The target was a bacterial surface antigen (D15) domain-containing protein from Pseudomonadales.

Target sequence: MDVLHASALAKGLYTIFDNHRFLGRLQAGGVATNSFEDVPPSLRFFAGGDQSVRGYGYETLSPENENGVPVGGRFLLVGSVEYQYQFADQWRAALFVDHGNAVNDLFDPLATGAGIGLRWISPVGPLRLDVAKGLNPEFGGGWRIHFSMGPEL

Starting binder sequence: GPPRFYNLFILEVTTPDGTVRIYAVADNDDEVVPAIFLNDRPLASPEAVERFRELYRRFEAEI

A model of the two together, with the target as the first chain:
Amino acid sequence: MDVLHASALAKGLYTIFDNHRFLGRLQAGGVATNSFEDVPPSLRFFAGGDQSVRGYGYETLSPENENGVPVGGRFLLVGSVEYQYQFADQWRAALFVDHGNAVNDLFDPLATGAGIGLRWISPVGPLRLDVAKGLNPEFGGGWRIHFSMGPEL
Amino acid sequence: GPPRFYNLFILEVTTPDGTVRIYAVADNDDEVVPAIFLNDRPLASPEAVERFRELYRRFEAEI
Repeated sequence: MDVLHASALAKGLYTIFDNHRFLGRLQAGGVATNSFEDVPPSLRFFAGGDQSVRGYGYETLSPENENGVPVGGRFLLVGSVEYQYQFADQWRAALFVDHGNAVNDLFDPLATGAGIGLRWISPVGPLRLDVAKGLNPEFGGGWRIHFSMGPEL
Repeated sequence: GPPRFYNLFILEVTTPDGTVRIYAVADNDDEVVPAIFLNDRPLASPEAVERFRELYRRFEAEI
């Protein structure tokens, strides 16, 4: 089996007036192969979750088998824009939109999540709490709370 | 303070022959600092690798 696996990540961070931050994230990936059904799931793409598309469960955005189980896609497309406002020395509020999916066809639909969050700049590192709505119930979107630690990289 | 920018780009390509990783990190100084690795071995001078690591640490510190 010949497999070519490629992925790309672009992130940008822009801070003005010391208290306004804009964060953009783009992820793309693909598997080229002569036999996709033989590609192990660890080499396939999944989306969903707090570092992917919020408002959806971790790795639940992908093509599904006949039993509705995510099996991973040939391609990954995820974008995110986030605005943060620092309202106190240790605290930022966040507003974000995430858009993406893991798919077998680049024209397949993408899922959207949007929400708000709180960032604590703590002595042990950054902490993030997000409340997000997955806007696409057809992809299992709903209200979710995401908690995470550390830099977004 | 003045506006601040940090940009990160990572490209990873895996074939049966190995994995190539290409990084680029840039900030306000308009300096793009690339790093290229083949199977985790840098394909650049030690000075270029250290400059890349310094700017990458600053990016990580900005969260």

All structures and changes in binding described here were predicted by computation, and none was measured.

## Round 1

L8V with I10L was predicted to weaken binding. Both binder positions lay in the first strand and kept their backbone hydrogen bonds, to target Lys11 and Leu9, and their packing, on target Leu153 and Leu9. Binder Glu62 even gained a salt bridge to target Arg21, so the contacts did not explain the setback.

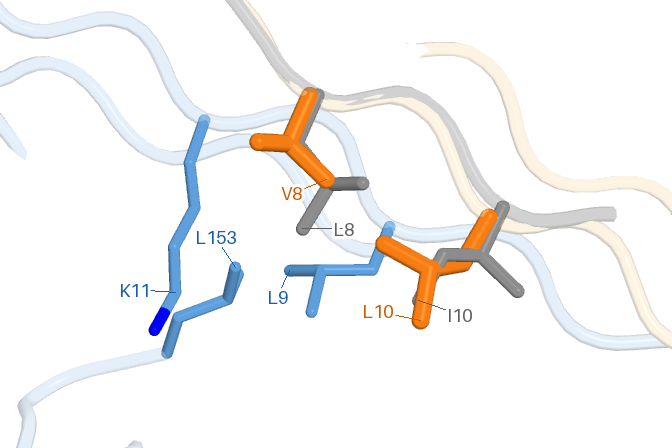
L8V and I10L beside target Leu9, Lys11 and Leu153, with old side chains gray, new ones orange and target residues blue. In every panel, a dashed line is a polar contact in that particular model; the description keeps to bonds found in a majority of the models.

## Round 2

Y6K, F59Q and I63V were computed to be highly unfavorable. The pose changed, with the binder's position 6 backbone bonding to target Thr15 instead of Leu13. Binder helix position 59 lost target Leu153, and terminal position 63 left target Pro151. Trimming hydrophobic side chains may have loosened the original arrangement.

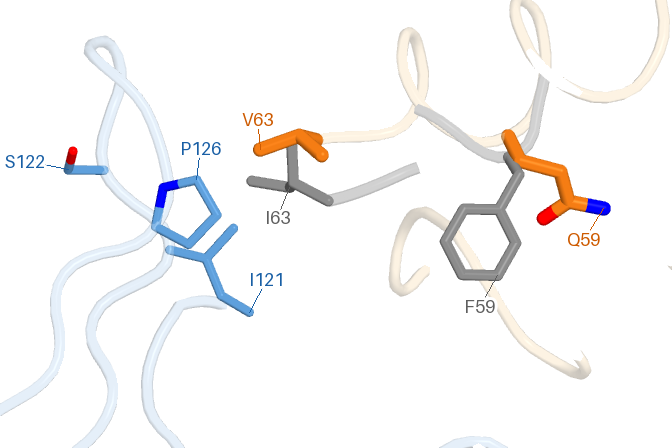
I63V and F59Q near target Ile121, Ser122 and Pro126, with the old binder laid onto the new pose.

## Round 3

The variant carrying F9H, I10M and P16F was inferior by the score. Binder Met10 reproduced isoleucine's contacts with target Leu9, while His9 and loop residue Phe16 only grazed the target, like their predecessors. No lost interaction stood out as the cause.

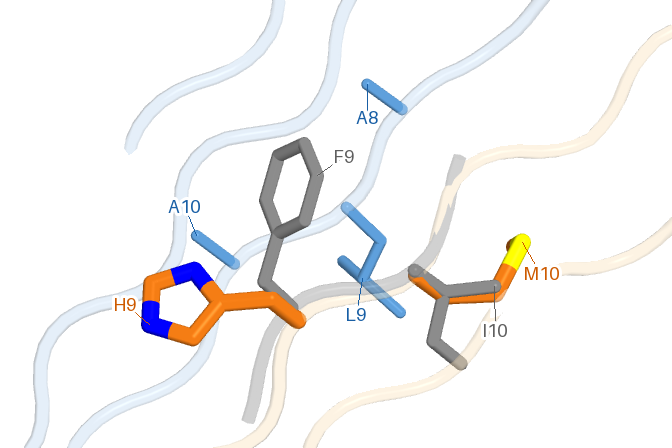
I10M and F9H opposite target Ala8, Leu9 and Ala10.

## Round 4

The predicted effect of F9Y, F59M and I63M was neutral. Binder Tyr9 settled against target Ala10, Met59 preserved the packing on Leu153, and Met63 reached Leu13 and Glu152 as well as Pro151. Wider contact brought no net benefit, so the starting sequence remained the working design.

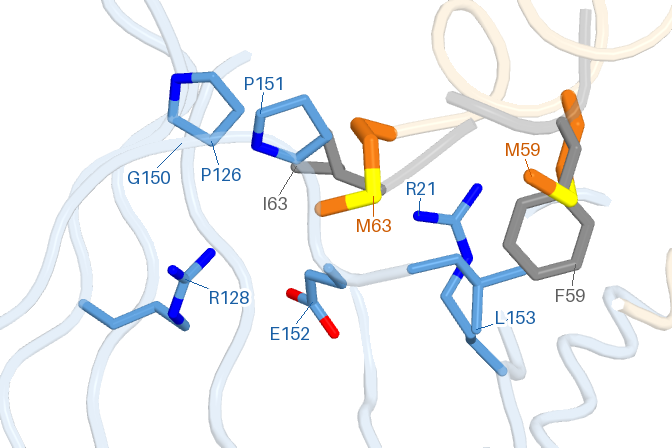
I63M and F59M near target Arg21, Pro151, Glu152 and Leu153.

## Round 5

Together, R4F, F5Y, L11F and E60Q were expected to give a weaker binder. Yet binder Phe4, Phe11 and Gln60 added packing on target Thr15, Ala8 and Pro151, respectively, and Tyr5 stayed on target Tyr14. These gains left the decline unexplained.

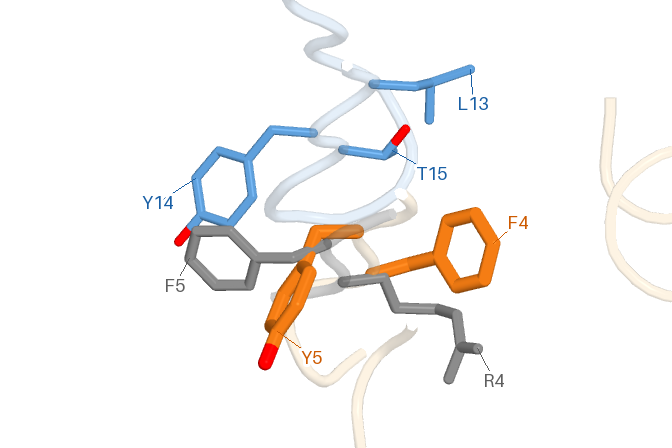
R4F and F5Y alongside target Leu13, Tyr14 and Thr15.

## Round 6

F5D and L8F were predicted to weaken binding severely, and no reliable pose emerged. Binder Phe5 had rested on target Tyr14, and Leu8 on target Leu153. A small, charged aspartate is a poor replacement for a ring in aromatic packing, making F5D a plausible but unproven cause.

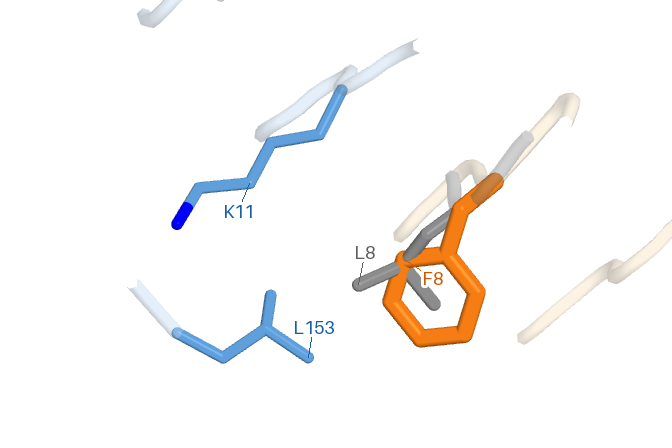
L8F near target Lys11 and Leu153, with the variant laid onto the earlier pose.

## Round 7

P3K, R4S, L11I and E12F had a strongly negative predicted effect. The binder could not be placed with confidence. Its Pro3 had packed on target Tyr14 and Ile16, while Arg4 and Glu12 had made backbone bonds to target Thr15 and Ser7. Disturbing both ends of the paired strand may have been too much.

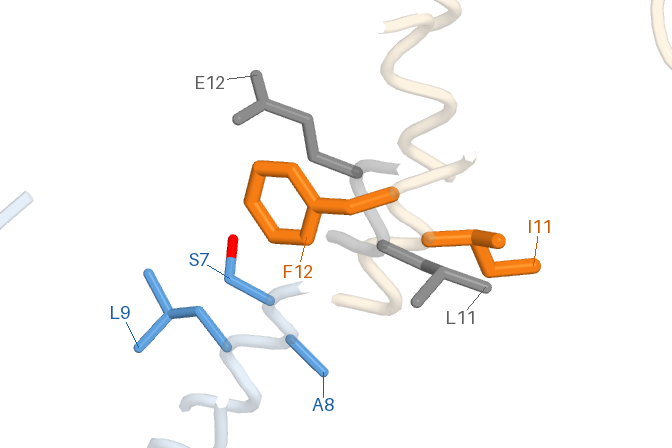
E12F and L11I near target Ser7, Ala8 and Leu9, with the variant laid onto the earlier pose.

## Round 8

F5W with F9L was computed to be favorable and became the working design. Binder Trp5 retained the contact with target Tyr14, offering it a broader ring. Leu9 packed on target Ala10, which phenylalanine had only brushed, and binder Leu11 now met target Ala8. Either substitution could have improved the fit along the strand.

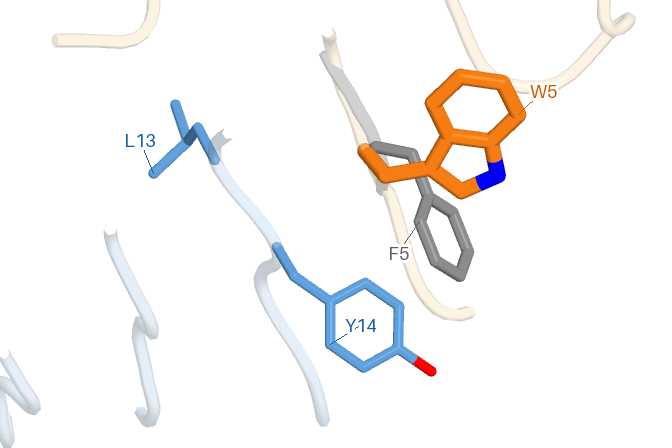
F5W beside target Leu13 and Tyr14.

## Round 9

P3D, R4M, L11I and F59H left predicted binding essentially unchanged and were not kept. Binder Asp3 made hydrogen bonds to the backbone of target Thr15, Phe17 and Asp18, but sat close to Asp18's negative charge. Met4 packed on target Leu13, Ile11 drew back from Ala8, and His59 found no stable partner. Gains and losses perhaps canceled.

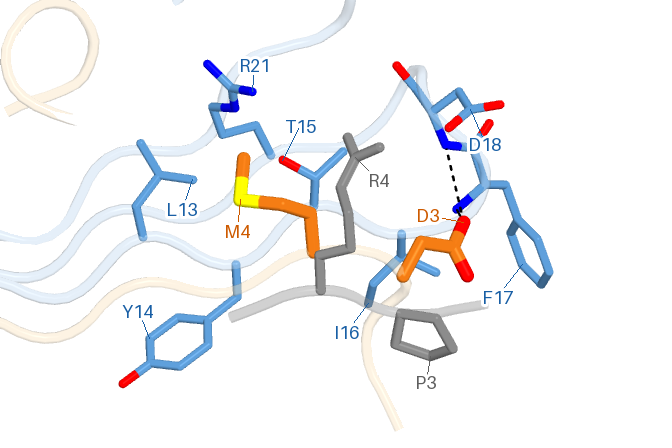
P3D and R4M along target Leu13 through Asp18.

## Round 10

L8F paired with E12L was inferior to the working design by the score. The backbone bonds to target Lys11 and Ser7 survived, but neither new side chain added packing. Elsewhere, binder Pro3 lost target Ile16 and binder Ile10 lost target Leu9, suggesting a poorer fit along the strand.

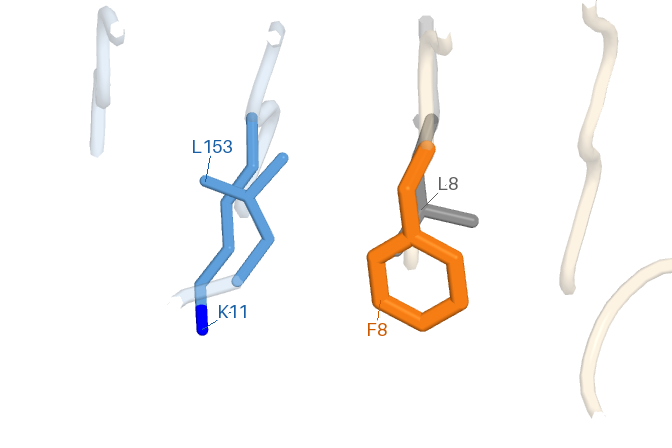
L8F next to target Lys11 and Leu153.

## Round 11

N7F and L9E were computed to be about neutral and were set aside. Binder Phe7, replacing a marginally involved asparagine, took over the packing on target Ala10 that Glu9 gave up. Apparently that small nonpolar side chain could be covered from either position.

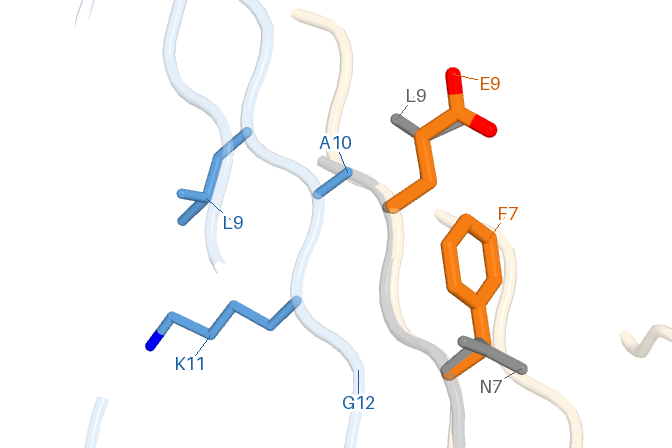
N7F and L9E facing target Leu9, Ala10, Lys11 and Gly12.

## Round 12

N7L, I10E, V13I and T14I were predicted to strengthen binding, and all four entered the working design. Binder Ile14 kept threonine's backbone bond to target His5 and added packing on His5 and the helix residue Leu43, a plausible benefit of its larger, nonpolar side chain. Binder Leu7 and Ile13 remained peripheral, and Glu10 kept its backbone bond to target Leu9 but lost the packing there. Binder Tyr6 and Glu62 also came to rest on target Leu13.

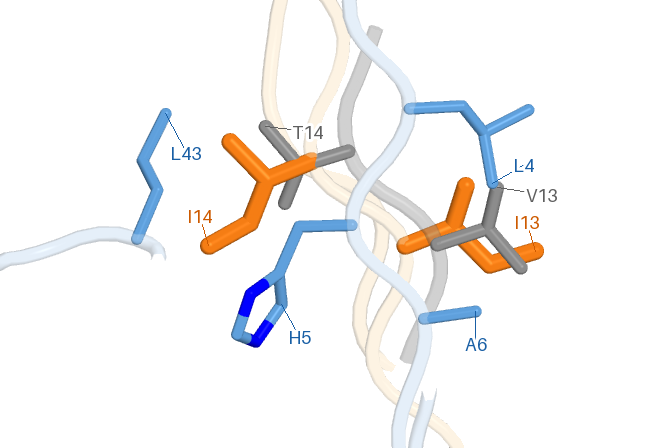
T14I and V13I near target Leu4, His5, Ala6 and Leu43.

## Round 13

For E60R with I63Q, the predicted effect was negative. Binder Arg60 removed a like-charge pairing with target Glu152 and packed on Pro151. Gln63 traded isoleucine's contact with target Leu23 for packing on Pro151 and Leu153 and hydrogen bonds to the Glu152 and Leu153 backbone. However, binder Phe59 lost target Lys11 and Glu62 lost Leu13, which may have outweighed these gains.

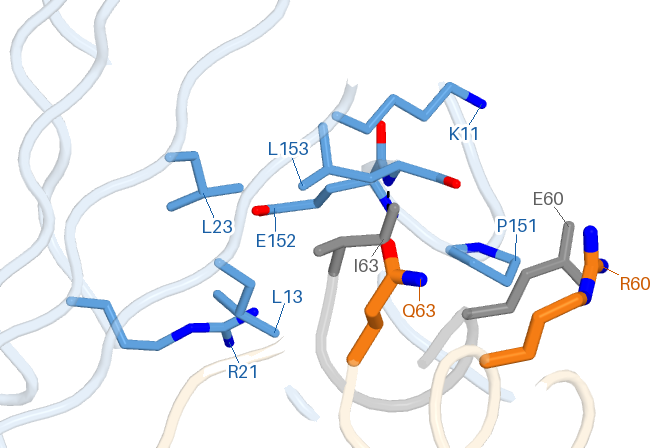
I63Q and E60R near target Arg21, Leu23, Pro151, Glu152 and Leu153.

## Round 14

L7T, L8M and F59Q were expected to make a weaker binder. Thr7 stayed peripheral, but binder Met8 and Gln59 both packed on target Leu153, abandoning Lys11 and, for position 59, Leu13. Binder Glu62 and Ile63 lost contacts too, suggesting that the phenylalanine had helped seat the end of the helix.

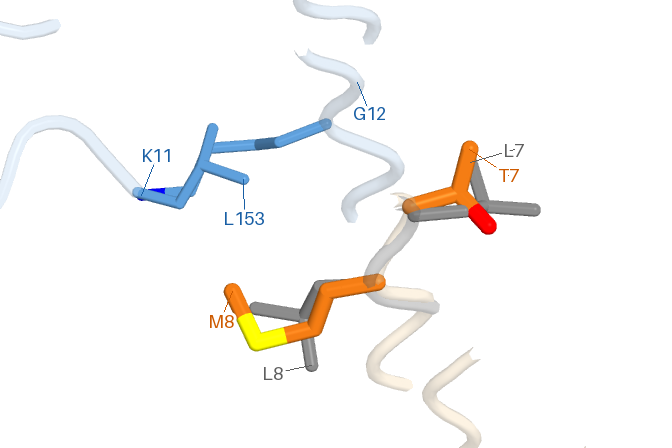
L8M and L7T near target Lys11, Gly12 and Leu153.

## Round 15

By the score, W5H, E12D, E60T and E62K were far inferior. Binder His5 still met target Tyr14, Asp12 kept its backbone bond to Ser7, and Thr60 only skimmed Pro151. Lys62 lost glutamate's contacts with target Leu13 and Arg21, possibly repelled by the arginine. The binder's Gly1, Pro3 and Ile63 also lost interactions, so both termini suffered.

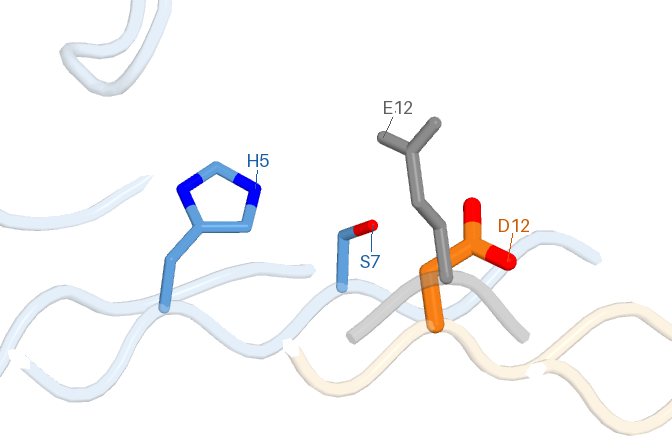
E12D opposite target His5 and Ser7.

## Round 16

L8F, L38V and I63Q were computed to be favorable, giving a new working design. Binder Phe8 preserved leucine's bond and packing with target Lys11, and position 38, in the third strand, stayed off the interface. Gln63 left target Leu23 but bonded through its backbone to Arg21 and Arg92, while hydrogen-bonding to the backbone of Glu152 and Leu153 and packing on both. This polar network may have anchored the terminus. L8F and I63Q had each appeared in inferior variants, so the surrounding sequence seemed to matter.

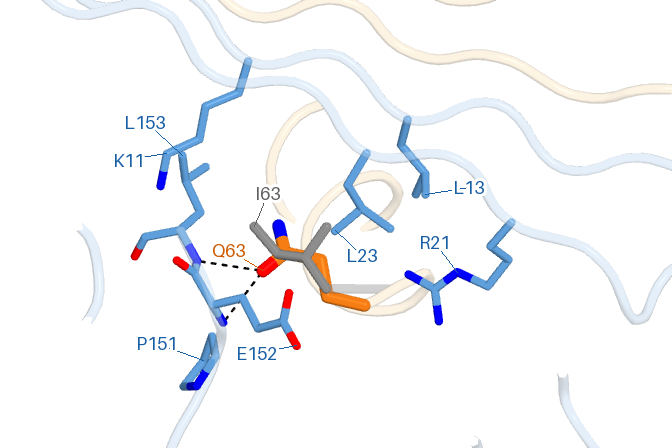
I63Q among target Arg21, Leu23, Pro151, Glu152 and Leu153.

## Round 17

R4W, F59V and E62K were predicted to weaken binding. Binder Trp4 added packing on target Leu13 and Thr15. But the small Val59 surrendered phenylalanine's packing on target Lys11, Leu13 and Leu153, and Lys62 lost the backbone bond to Arg21. The helix losses probably outweighed the strand's gain.

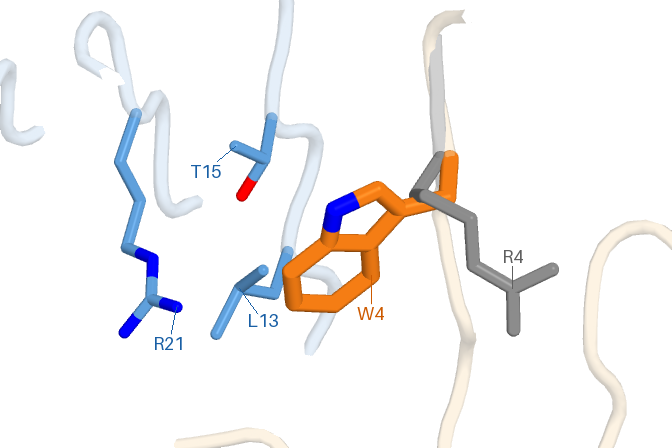
R4W near target Leu13, Thr15 and Arg21.

## Round 18

P16V with E60Y had a negative predicted effect. Binder Val16, like proline, made only glancing contact near target Val3, and Tyr60 packed on target Pro151 as glutamate had. The contacts offered no clear explanation.

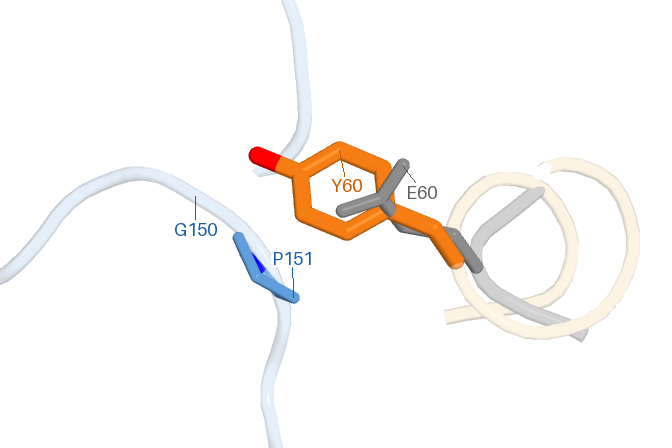
E60Y beside target Gly150 and Pro151.

## The final design

The best design overall came from round 16 and carried F5W, N7L, L8F, F9L, I10E, V13I, T14I, L38V and I63Q. It had a confidently modelled interface and was expected to be a much stronger binder than the start.

Final sequence: GPPRWYLFLELEIITPDGTVRIYAVADNDDEVVPAIFVNDRPLASPEAVERFRELYRRFEAEQ

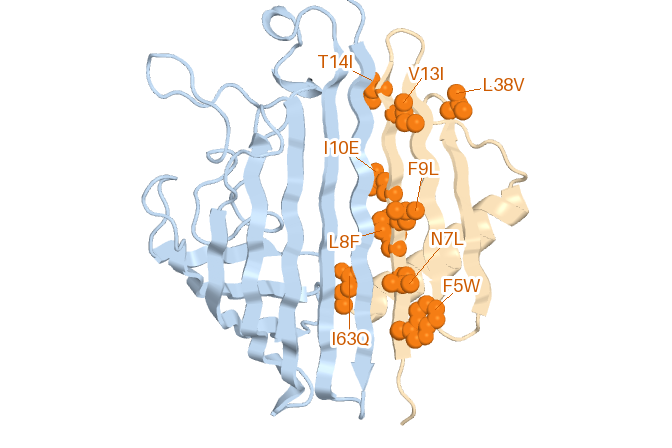
The whole final complex, with the target pale blue, the binder pale orange and side chains that differ from the start as orange spheres.

The predictions favored a binder strand whose even-numbered positions from 4 to 14 paired with the target backbone from Thr15 to His5. Along it, they favored proline at 3 against target Tyr14 and Ile16, a large aromatic at 5 on Tyr14, leucine or phenylalanine at 8 by Lys11, leucine at 9 on Ala10, and isoleucine at 14 reaching Leu43. At the binder's other end, they favored phenylalanine at 59 across target Lys11, Leu13 and Leu153, glutamate at 62 near Arg21, and a terminal glutamine hydrogen-bonded to the target's last two residues.

Variants with aspartate or histidine at binder position 5, glutamine or valine at 59, lysine at 62, or a replacement for Glu12 were all computed to be unfavorable. Because substitutions always came in groups, these preferences remained inferences, and added contacts alone did not guarantee stronger predicted binding.